Side-chain replacements in a minibinder for a putative endonuclease

Our target was a putative endonuclease, or possibly one domain of it, with this sequence: MLSHYCYILSDKNRKFLYVGYTCDIKKRMTQHKSGNGSNFTKKYFVFDLIYFEIFNSSILGRNREKQLKNWHKEWKWNLVRMSNPELKTLEI

The site was a largely helical surface bordered by a strand and loops. Against it lay the second and third helices of a 92-residue minibinder, which started as: EFKKTIRKLLKLIEKMDNFSDDEFRNKLTVIRIDFGNKQQKAANKSSSPIEKKRAMEHTLAITAIVHAQIRARHNPEKMEEVKKKLEEILKQ

The two are predicted to dock like this:
Amino acid sequence: MLSHYCYILSDKNRKFLYVGYTCDIKKRMTQHKSGNGSNFTKKYFVFDLIYFEIFNSSILGRNREKQLKNWHKEWKWNLVRMSNPELKTLEI
Amino acid sequence: EFKKTIRKLLKLIEKMDNFSDDEFRNKLTVIRIDFGNKQQKAANKSSSPIEKKRAMEHTLAITAIVHAQIRARHNPEKMEEVKKKLEEILKQ
């Protein structure tokens, strides 16, 4: 059973990206939407889940988060579009 | 580095019965993350827009291939499709 998520959020206008990690994706999405997730997502209303990867270890999930946080924005957008070309908000 | 990684992915298909589902997924995940790190480093060092774009394209291609290989784990027809694509890349 997979329990470790590396995820990407965006705002309604698909201008901003936020990379995060969690072991409880439903709880983390609720935290972001309520303004208790991060200062960045609260300030820019970055609440729409548009991408995630699931890992069976925290080490791999954290390594992916670190990698994606250091990627250029263009790389992240193209990664998201590979699986979500319409940039729809994903349901969990 | 790209073709070297393609050869690693082929070897994992040939040995896939030696691994549990988690081991197979984890080995592929490590390869994908490590390759992406190498490509990001190469892109950051290059002054060539063409080389930067190629590094991104190779990184996204490996990501797509690894995801397809993980999903094909228990589907011999889809795994054969993955294998043929990898072999085709090596002939180029």

The binder's second helix ran past target Asn56, Phe55 and Leu60, then the charged Glu53 and Arg64, and on to Gln67, Asn70 and His72. Its third helix covered a more hydrophobic area around target Trp71, Trp75, Leu79 and Met82.

Every structure and binding effect here was computed, and none was measured. Each variant was made from, and compared with, the best design up to that point, which we will call the template.

1. Asn44Leu put a hydrophobic side chain of similar size in place of a second-helix asparagine that hydrogen-bonded to target His72. Predicted affinity fell sharply, and the template stayed as it was. The variant had no reliable placement on the target. Leucine's side chain cannot form a hydrogen bond, so losing the polar link to the histidine may have been responsible.

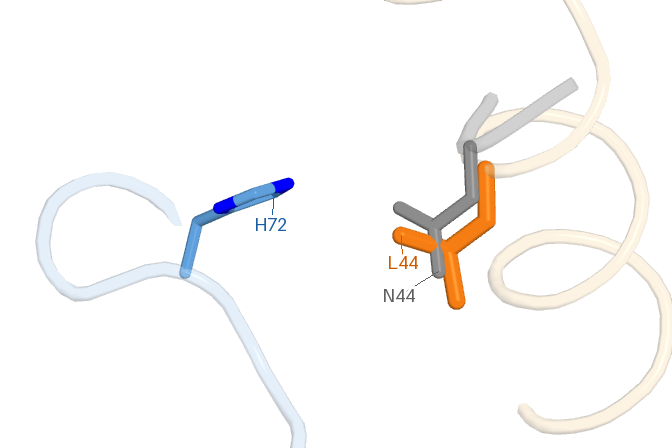
Asn44Leu beside target His72, with the old side chain in gray, the new one in orange and the target in blue. These views use one predicted model apiece and draw its polar contacts as dashes; some don't hold up in repeat predictions, and the text doesn't count them.

2. Gln40Ile, Ala43Trp and Met56Phe came together. Binder Gln40 had lain against target Asn70 and hydrogen-bonded to its backbone, while Ala43 touched target Trp75 and Met56 touched target Glu74 and Trp75. The variant ranked far lower and was set aside. With no dependable complex to inspect, we can only suspect the loss of the glutamine's bond, or crowding around Trp75 by the added rings.

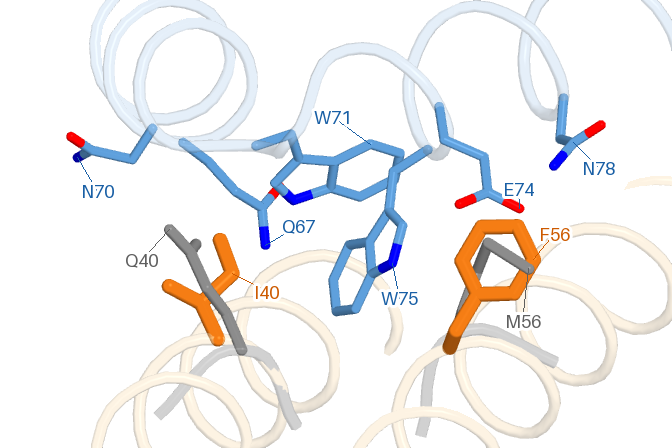
Gln40Ile and Met56Phe among target Gln67, Asn70, Trp71, Glu74, Trp75 and Asn78.

3. Thr63Phe enlarged a third-helix residue that had rested against target Met82. This replacement was predicted to be beneficial, and the variant became the template. The phenylalanine now lay against target Glu53 and Leu79. Its ring probably reached surface that the short threonine could not, covering the leucine and the nonpolar stem of the glutamate.

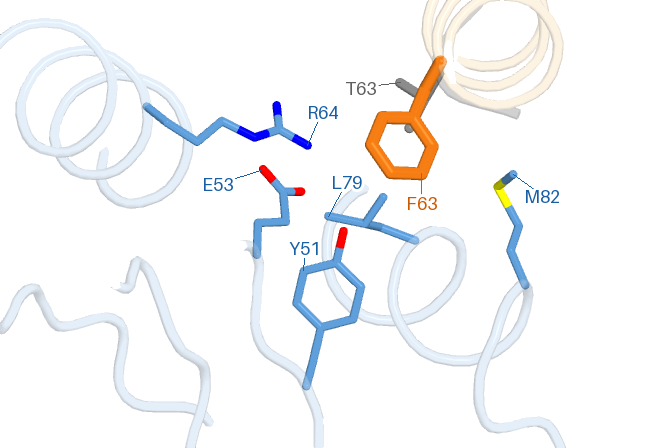
Thr63Phe with target Tyr51, Glu53, Arg64, Leu79 and Met82.

4. Back on the second helix, Gln39Trp replaced a glutamine that only grazed target Trp75. The variant ranked far below the template and was dropped. No convincing binding arrangement emerged, and so slight an original contact does not explain so large a loss. Perhaps the bulky indole interfered with the way neighboring binder residues settled around the target's tryptophan.

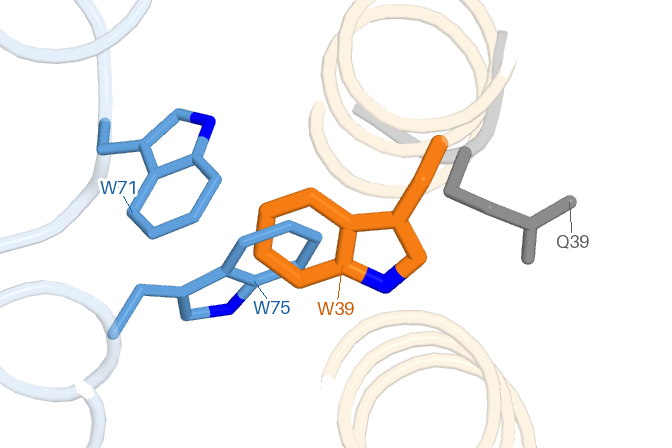
Gln39Trp, laid onto the earlier design's pose, near target Trp71 and Trp75.

5. Gln39Phe, Met56Tyr and Ala64Arg changed both contacting helices. Binder Gln39 and Ala64 had only brushed target Trp75 and Met82, respectively, whereas Met56 sat against target Glu74, Trp75 and Asn78. The combination was predicted to be strongly deleterious and was not kept. Its position on the target was uncertain. Rigid rings near Trp75, or a charge beside the nonpolar Met82, could each have contributed.

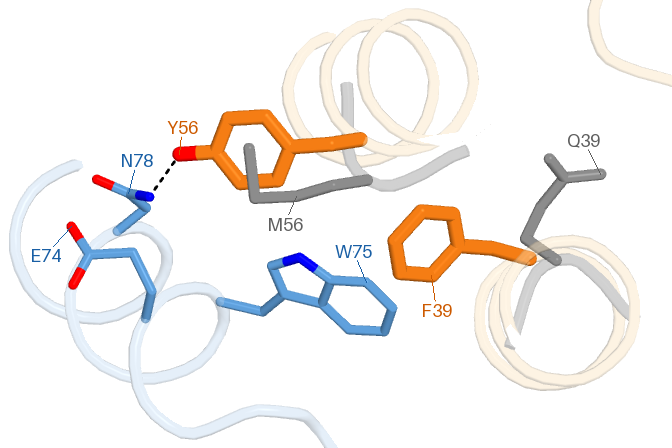
Met56Tyr and Gln39Phe beside target Glu74, Trp75 and Asn78.

6. Thr29Leu altered a second-helix threonine nestled against target Phe55 and Leu60. Predicted affinity dropped steeply, so the template kept its threonine. The model could not settle on a bound arrangement. Leucine might seem a natural partner for such hydrophobic neighbors, but it is larger, branches at a different point and lacks a hydroxyl, and either shape or polarity may have mattered.

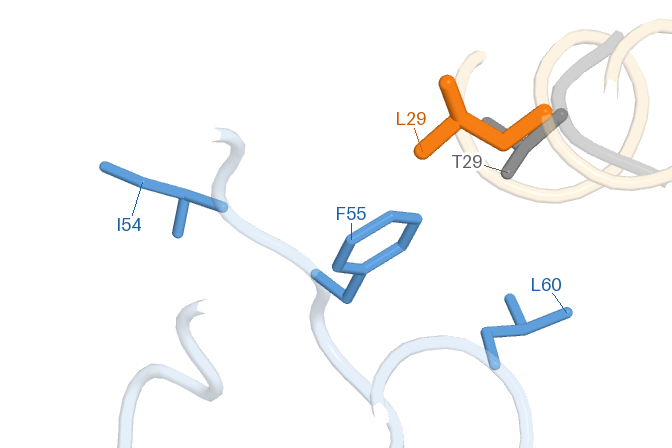
Thr29Leu facing target Ile54, Phe55 and Leu60.

7. Asp22Leu removed a negative charge near the start of the second helix, where the aspartate made only marginal contact with target Asn56 in this template. The variant ranked much lower and was discarded. It gave no trustworthy complex, leaving the cause open. The aspartate had hydrogen-bonded to Asn56 in the starting design, which suggests a polar setting ill suited to leucine.

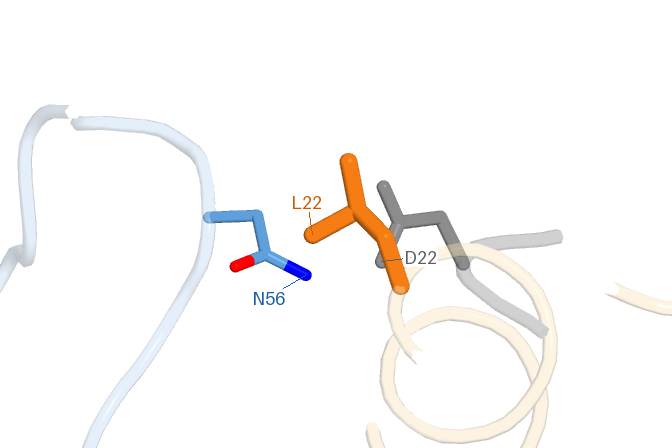
Asp22Leu next to target Asn56.

8. Ile33Leu exchanged one isomer for another in the middle of the second helix. The isoleucine had leaned on target Arg64, with its backbone hydrogen-bonded to target Gln67. Predicted affinity fell, and isoleucine stayed. Leucine preserved these interactions, so the contacts do not account for the difference, although a subtler change in fit is possible.

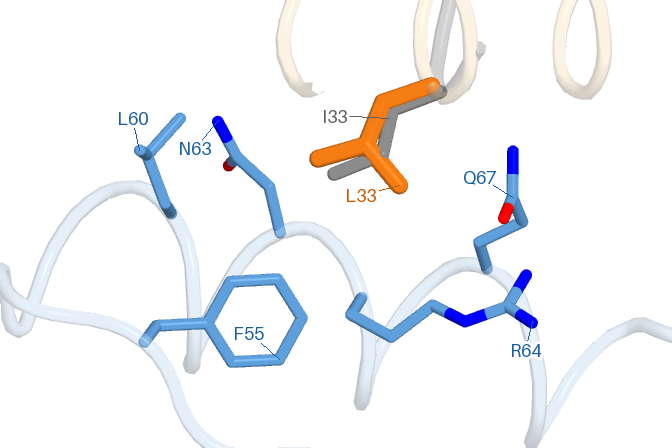
Ile33Leu among target Phe55, Leu60, Asn63, Arg64 and Gln67.

9. Next door, Arg32Met replaced an arginine that formed a salt bridge with target Glu53 and also sat close to the positive charge of target Arg64. The variant ranked higher and became the new template. Methionine packed against Arg64, and binder Phe63 gained contact with target Met82. Relieving the repulsion and adding nonpolar packing apparently outweighed the lost salt bridge, a reason to look at all of a charged residue's neighbors.

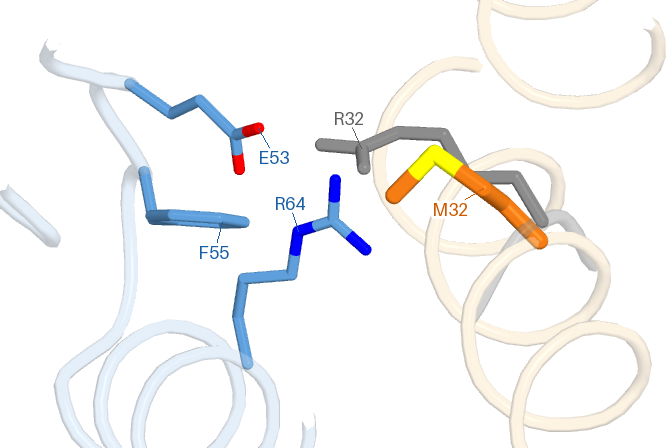
Arg32Met with target Glu53, Phe55 and Arg64.

10. Asn26Asp turned an amide into an acid on the second helix, where the asparagine hydrogen-bonded to target Asn56 and touched target Leu60. The replacement was predicted to be strongly deleterious and was not adopted. Aspartate kept those contacts and also packed against Asn56, but binder Asp22 lost the hydrogen bond it made to Asn56 in this template, and binder Thr29 lost contact with target Leu60. Repulsion between aspartates one helical turn apart may have disturbed this stretch.

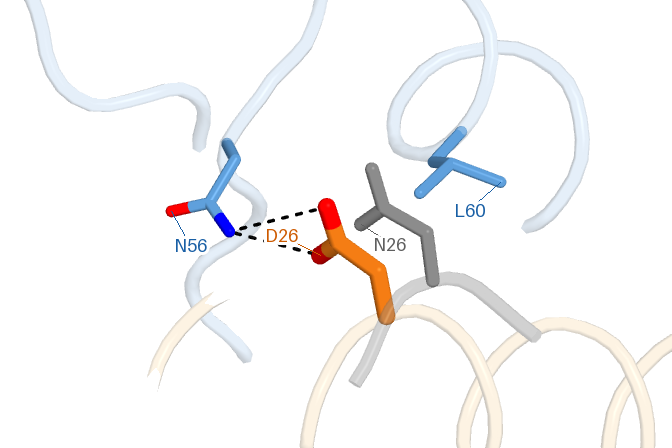
Asn26Asp beside target Asn56 and Leu60.

11. Asn26Asp appeared again, now with Asn37Glu and Phe63Leu. Binder Asn26 had engaged target Asn56 and Leu60, Asn37 had hydrogen-bonded to target Gln67, and Phe63 had covered target Glu53, Leu79 and Met82. Predicted affinity fell a long way, leaving the template unchanged. No credible bound structure was found. Since Asn26Asp alone had already been costly, we learn little about the other two replacements.

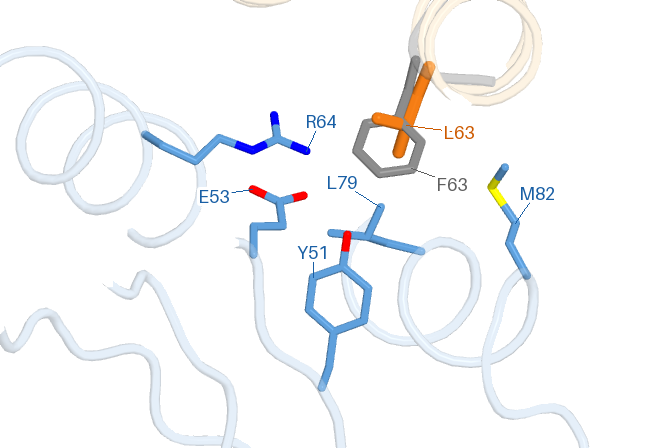
Phe63Leu with target Tyr51, Glu53, Arg64, Leu79 and Met82.

12. Asn26Tyr put an aromatic ring in place of that same asparagine, the partner of target Asn56 and Leu60. This variant ranked far lower and was left behind. It could not be placed on the target with any certainty. Tyrosine may have been too large to fit here while keeping a short hydrogen-bonding link to the target's loop.

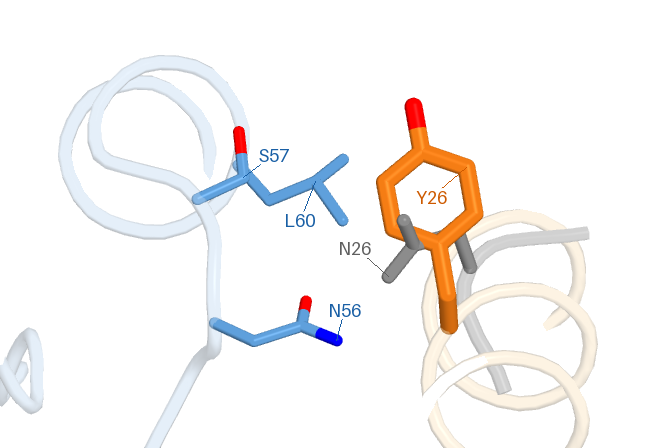
Asn26Tyr near target Asn56, Ser57 and Leu60.

13. Gln40Tyr replaced a second-helix glutamine that hydrogen-bonded to the backbone of target Asn70 and lay against Asn70 and Trp71. The change was predicted to be neutral, and the template retained glutamine. Tyrosine kept those interactions, packed against target His72 and Trp75, and hydrogen-bonded to the histidine's backbone and side chain. However, binder Ala43, Leu60 and Phe63 lost contact with target Trp75, Trp71 and Met82, respectively. The local gains seem to have been offset elsewhere.

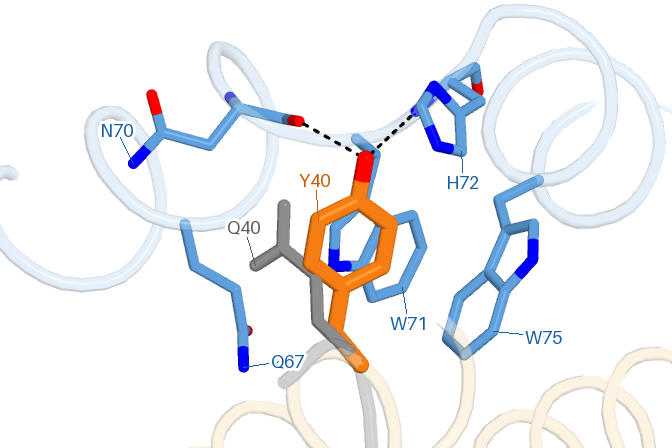
Gln40Tyr among target Gln67, Asn70, Trp71, His72 and Trp75.

14. Val30Met, Met56Asn and Leu60Ile were combined. Binder Val30 had scarcely reached target Leu60. On the third helix, Met56 had met target Glu74, Trp75 and Asn78, and the binder's own Leu60 had met target Trp71, Asn78, Leu79 and Met82. The set was predicted to be highly deleterious and was dropped. Its binding geometry was unresolved. A shorter, polar residue at 56 or altered branching at 60 could have spoiled the hydrophobic packing, though no replacement was tested separately.

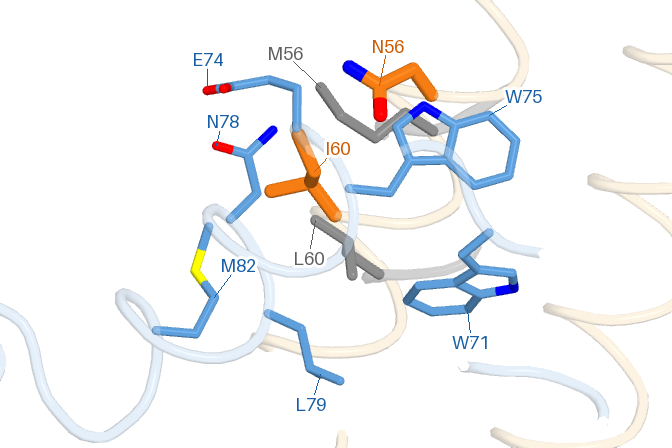
Leu60Ile and Met56Asn facing target Trp71, Glu74, Trp75, Asn78, Leu79 and Met82.

15. Thr29Gln arrived with Phe63Thr and Lys84Arg. Binder Thr29 had touched target Phe55 and Leu60, Phe63 had covered target Glu53, Leu79 and Met82, and Lys84, on the fourth helix, had no lasting target contact. Predicted affinity rose, and all three replacements entered the template. Gln29 stayed against Phe55 and hydrogen-bonded to the backbone of target Ile54. The restored Thr63 touched Met82, and Arg84 still had no steady partner. Elsewhere, binder Asp22, Ala64 and His67 gained packing with target Asn56, Met82 and Glu53, respectively, while binder Leu60 parted from target Trp71. The bond to the strand is a plausible contributor, but the credit cannot be divided.

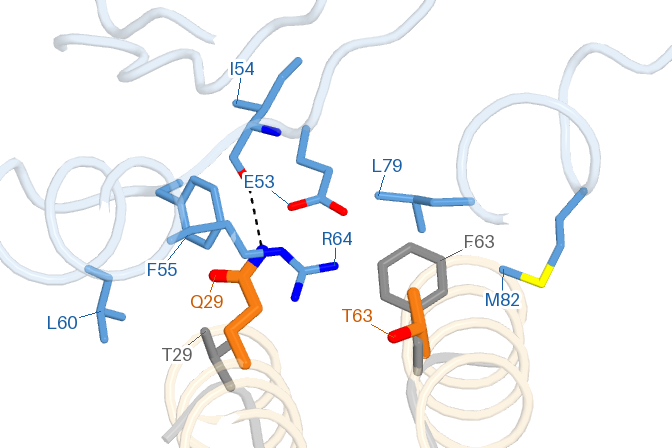
Phe63Thr and Thr29Gln with target Glu53, Ile54, Phe55, Leu60, Arg64, Leu79 and Met82.

16. Asn26Asp, Gln29Tyr and Gln39Ala all lay on the second helix. In this template, Asn26 touched target Leu60, Gln29 engaged target Phe55 and the Ile54 backbone, and Gln39 skimmed target Trp75. The variant ranked lower and was not carried forward. Tyr29 still met Phe55 but lacked the backbone bond, and Ala39 remained peripheral. Asp26 added packing and a hydrogen bond with target Asn56, which also bonded to the backbone of binder Asp22. Losing the strand bond, or pairing the aspartates, may have outweighed those gains.

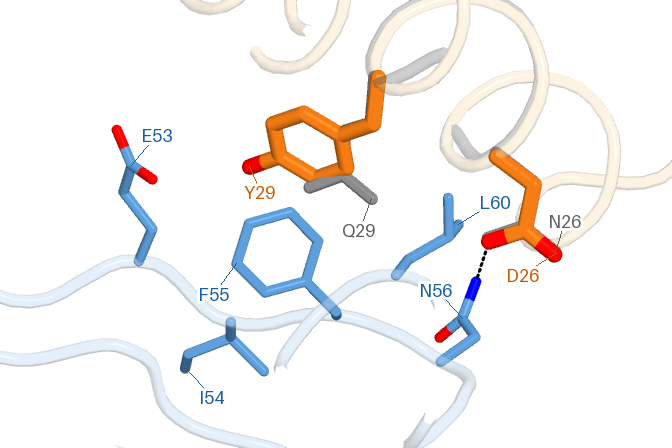
Gln29Tyr and Asn26Asp beside target Glu53, Ile54, Phe55, Asn56 and Leu60.

17. Asp22Arg, Asn26Asp and Asn37Asp redistributed charge along the second helix. Binder Asp22 had packed against and hydrogen-bonded to target Asn56, Asn26 had touched target Leu60, and Asn37 had bonded to target Gln67. Predicted affinity was about unchanged, so the template stood. Arg22 touched target Met1 and Asn56, with backbone-mediated hydrogen bonding to the latter. Asp26 bonded to Asn56 and packed against it and target Leu60, while Asp37 kept the Gln67 bond. Aspartate at 26 may have been tolerated because position 22 was no longer negative, although this variant did not isolate that effect.

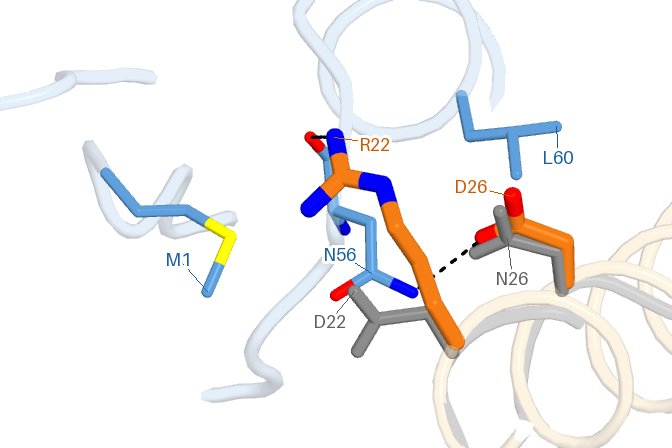
Asp22Arg and Asn26Asp near target Met1, Asn56 and Leu60.

The best design overall was variant 15, which ranked far higher than the start and had a confidently predicted interface. Because position 63 had returned to threonine, it differed from the start only by Thr29Gln, Arg32Met and Lys84Arg.

Its sequence was: EFKKTIRKLLKLIEKMDNFSDDEFRNKLQVIMIDFGNKQQKAANKSSSPIEKKRAMEHTLAITAIVHAQIRARHNPEKMEEVKRKLEEILKQ

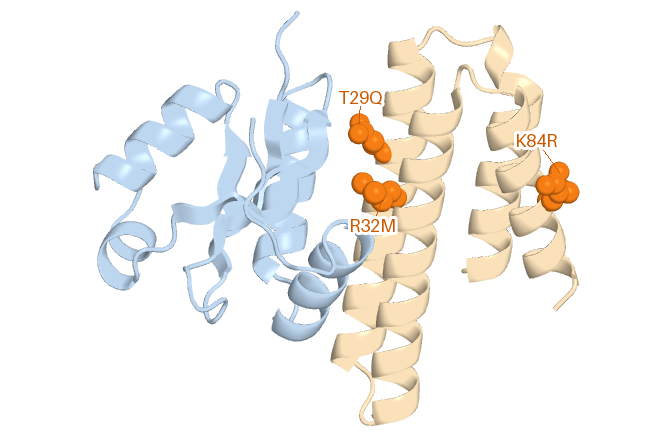
The whole final complex, with the target in pale blue, the binder in pale orange and the side chains that differ from the start as orange spheres.

So what did this target want from a binder? Along the second helix, the predictions favored polar side chains on either side of a small hydrophobic center. That center was an uncharged Met32 and a branched Ile33, both against target Arg64. On one side, binder Asp22 bonded to target Asn56, Asn26 touched target Leu60, and Arg25 and Gln29 bonded to the backbone of target Ile54. On the other, binder Asn37 and Gln40 offered amides to target Gln67 and the Asn70 backbone.

Over target Trp71, Trp75, Leu79 and Met82, the predictions favored keeping small or aliphatic side chains: binder Ala43, Ala55, Met56, Thr59, Leu60 and Ala64. Binder position 63 accepted more than one answer, since phenylalanine helped on its own, yet the best design carried threonine, with nearby His67 against target Glu53.

The predictions argued against leucine at binder positions 22, 29, 33 and 44, tyrosine at 26 and tryptophan at 39. More tentatively, they disfavored a positive charge beside target Arg64, acids at both 22 and 26, and replacing binder Met56, which was only ever changed in combination. They tended to favor new contacts that left most of the existing interface in place.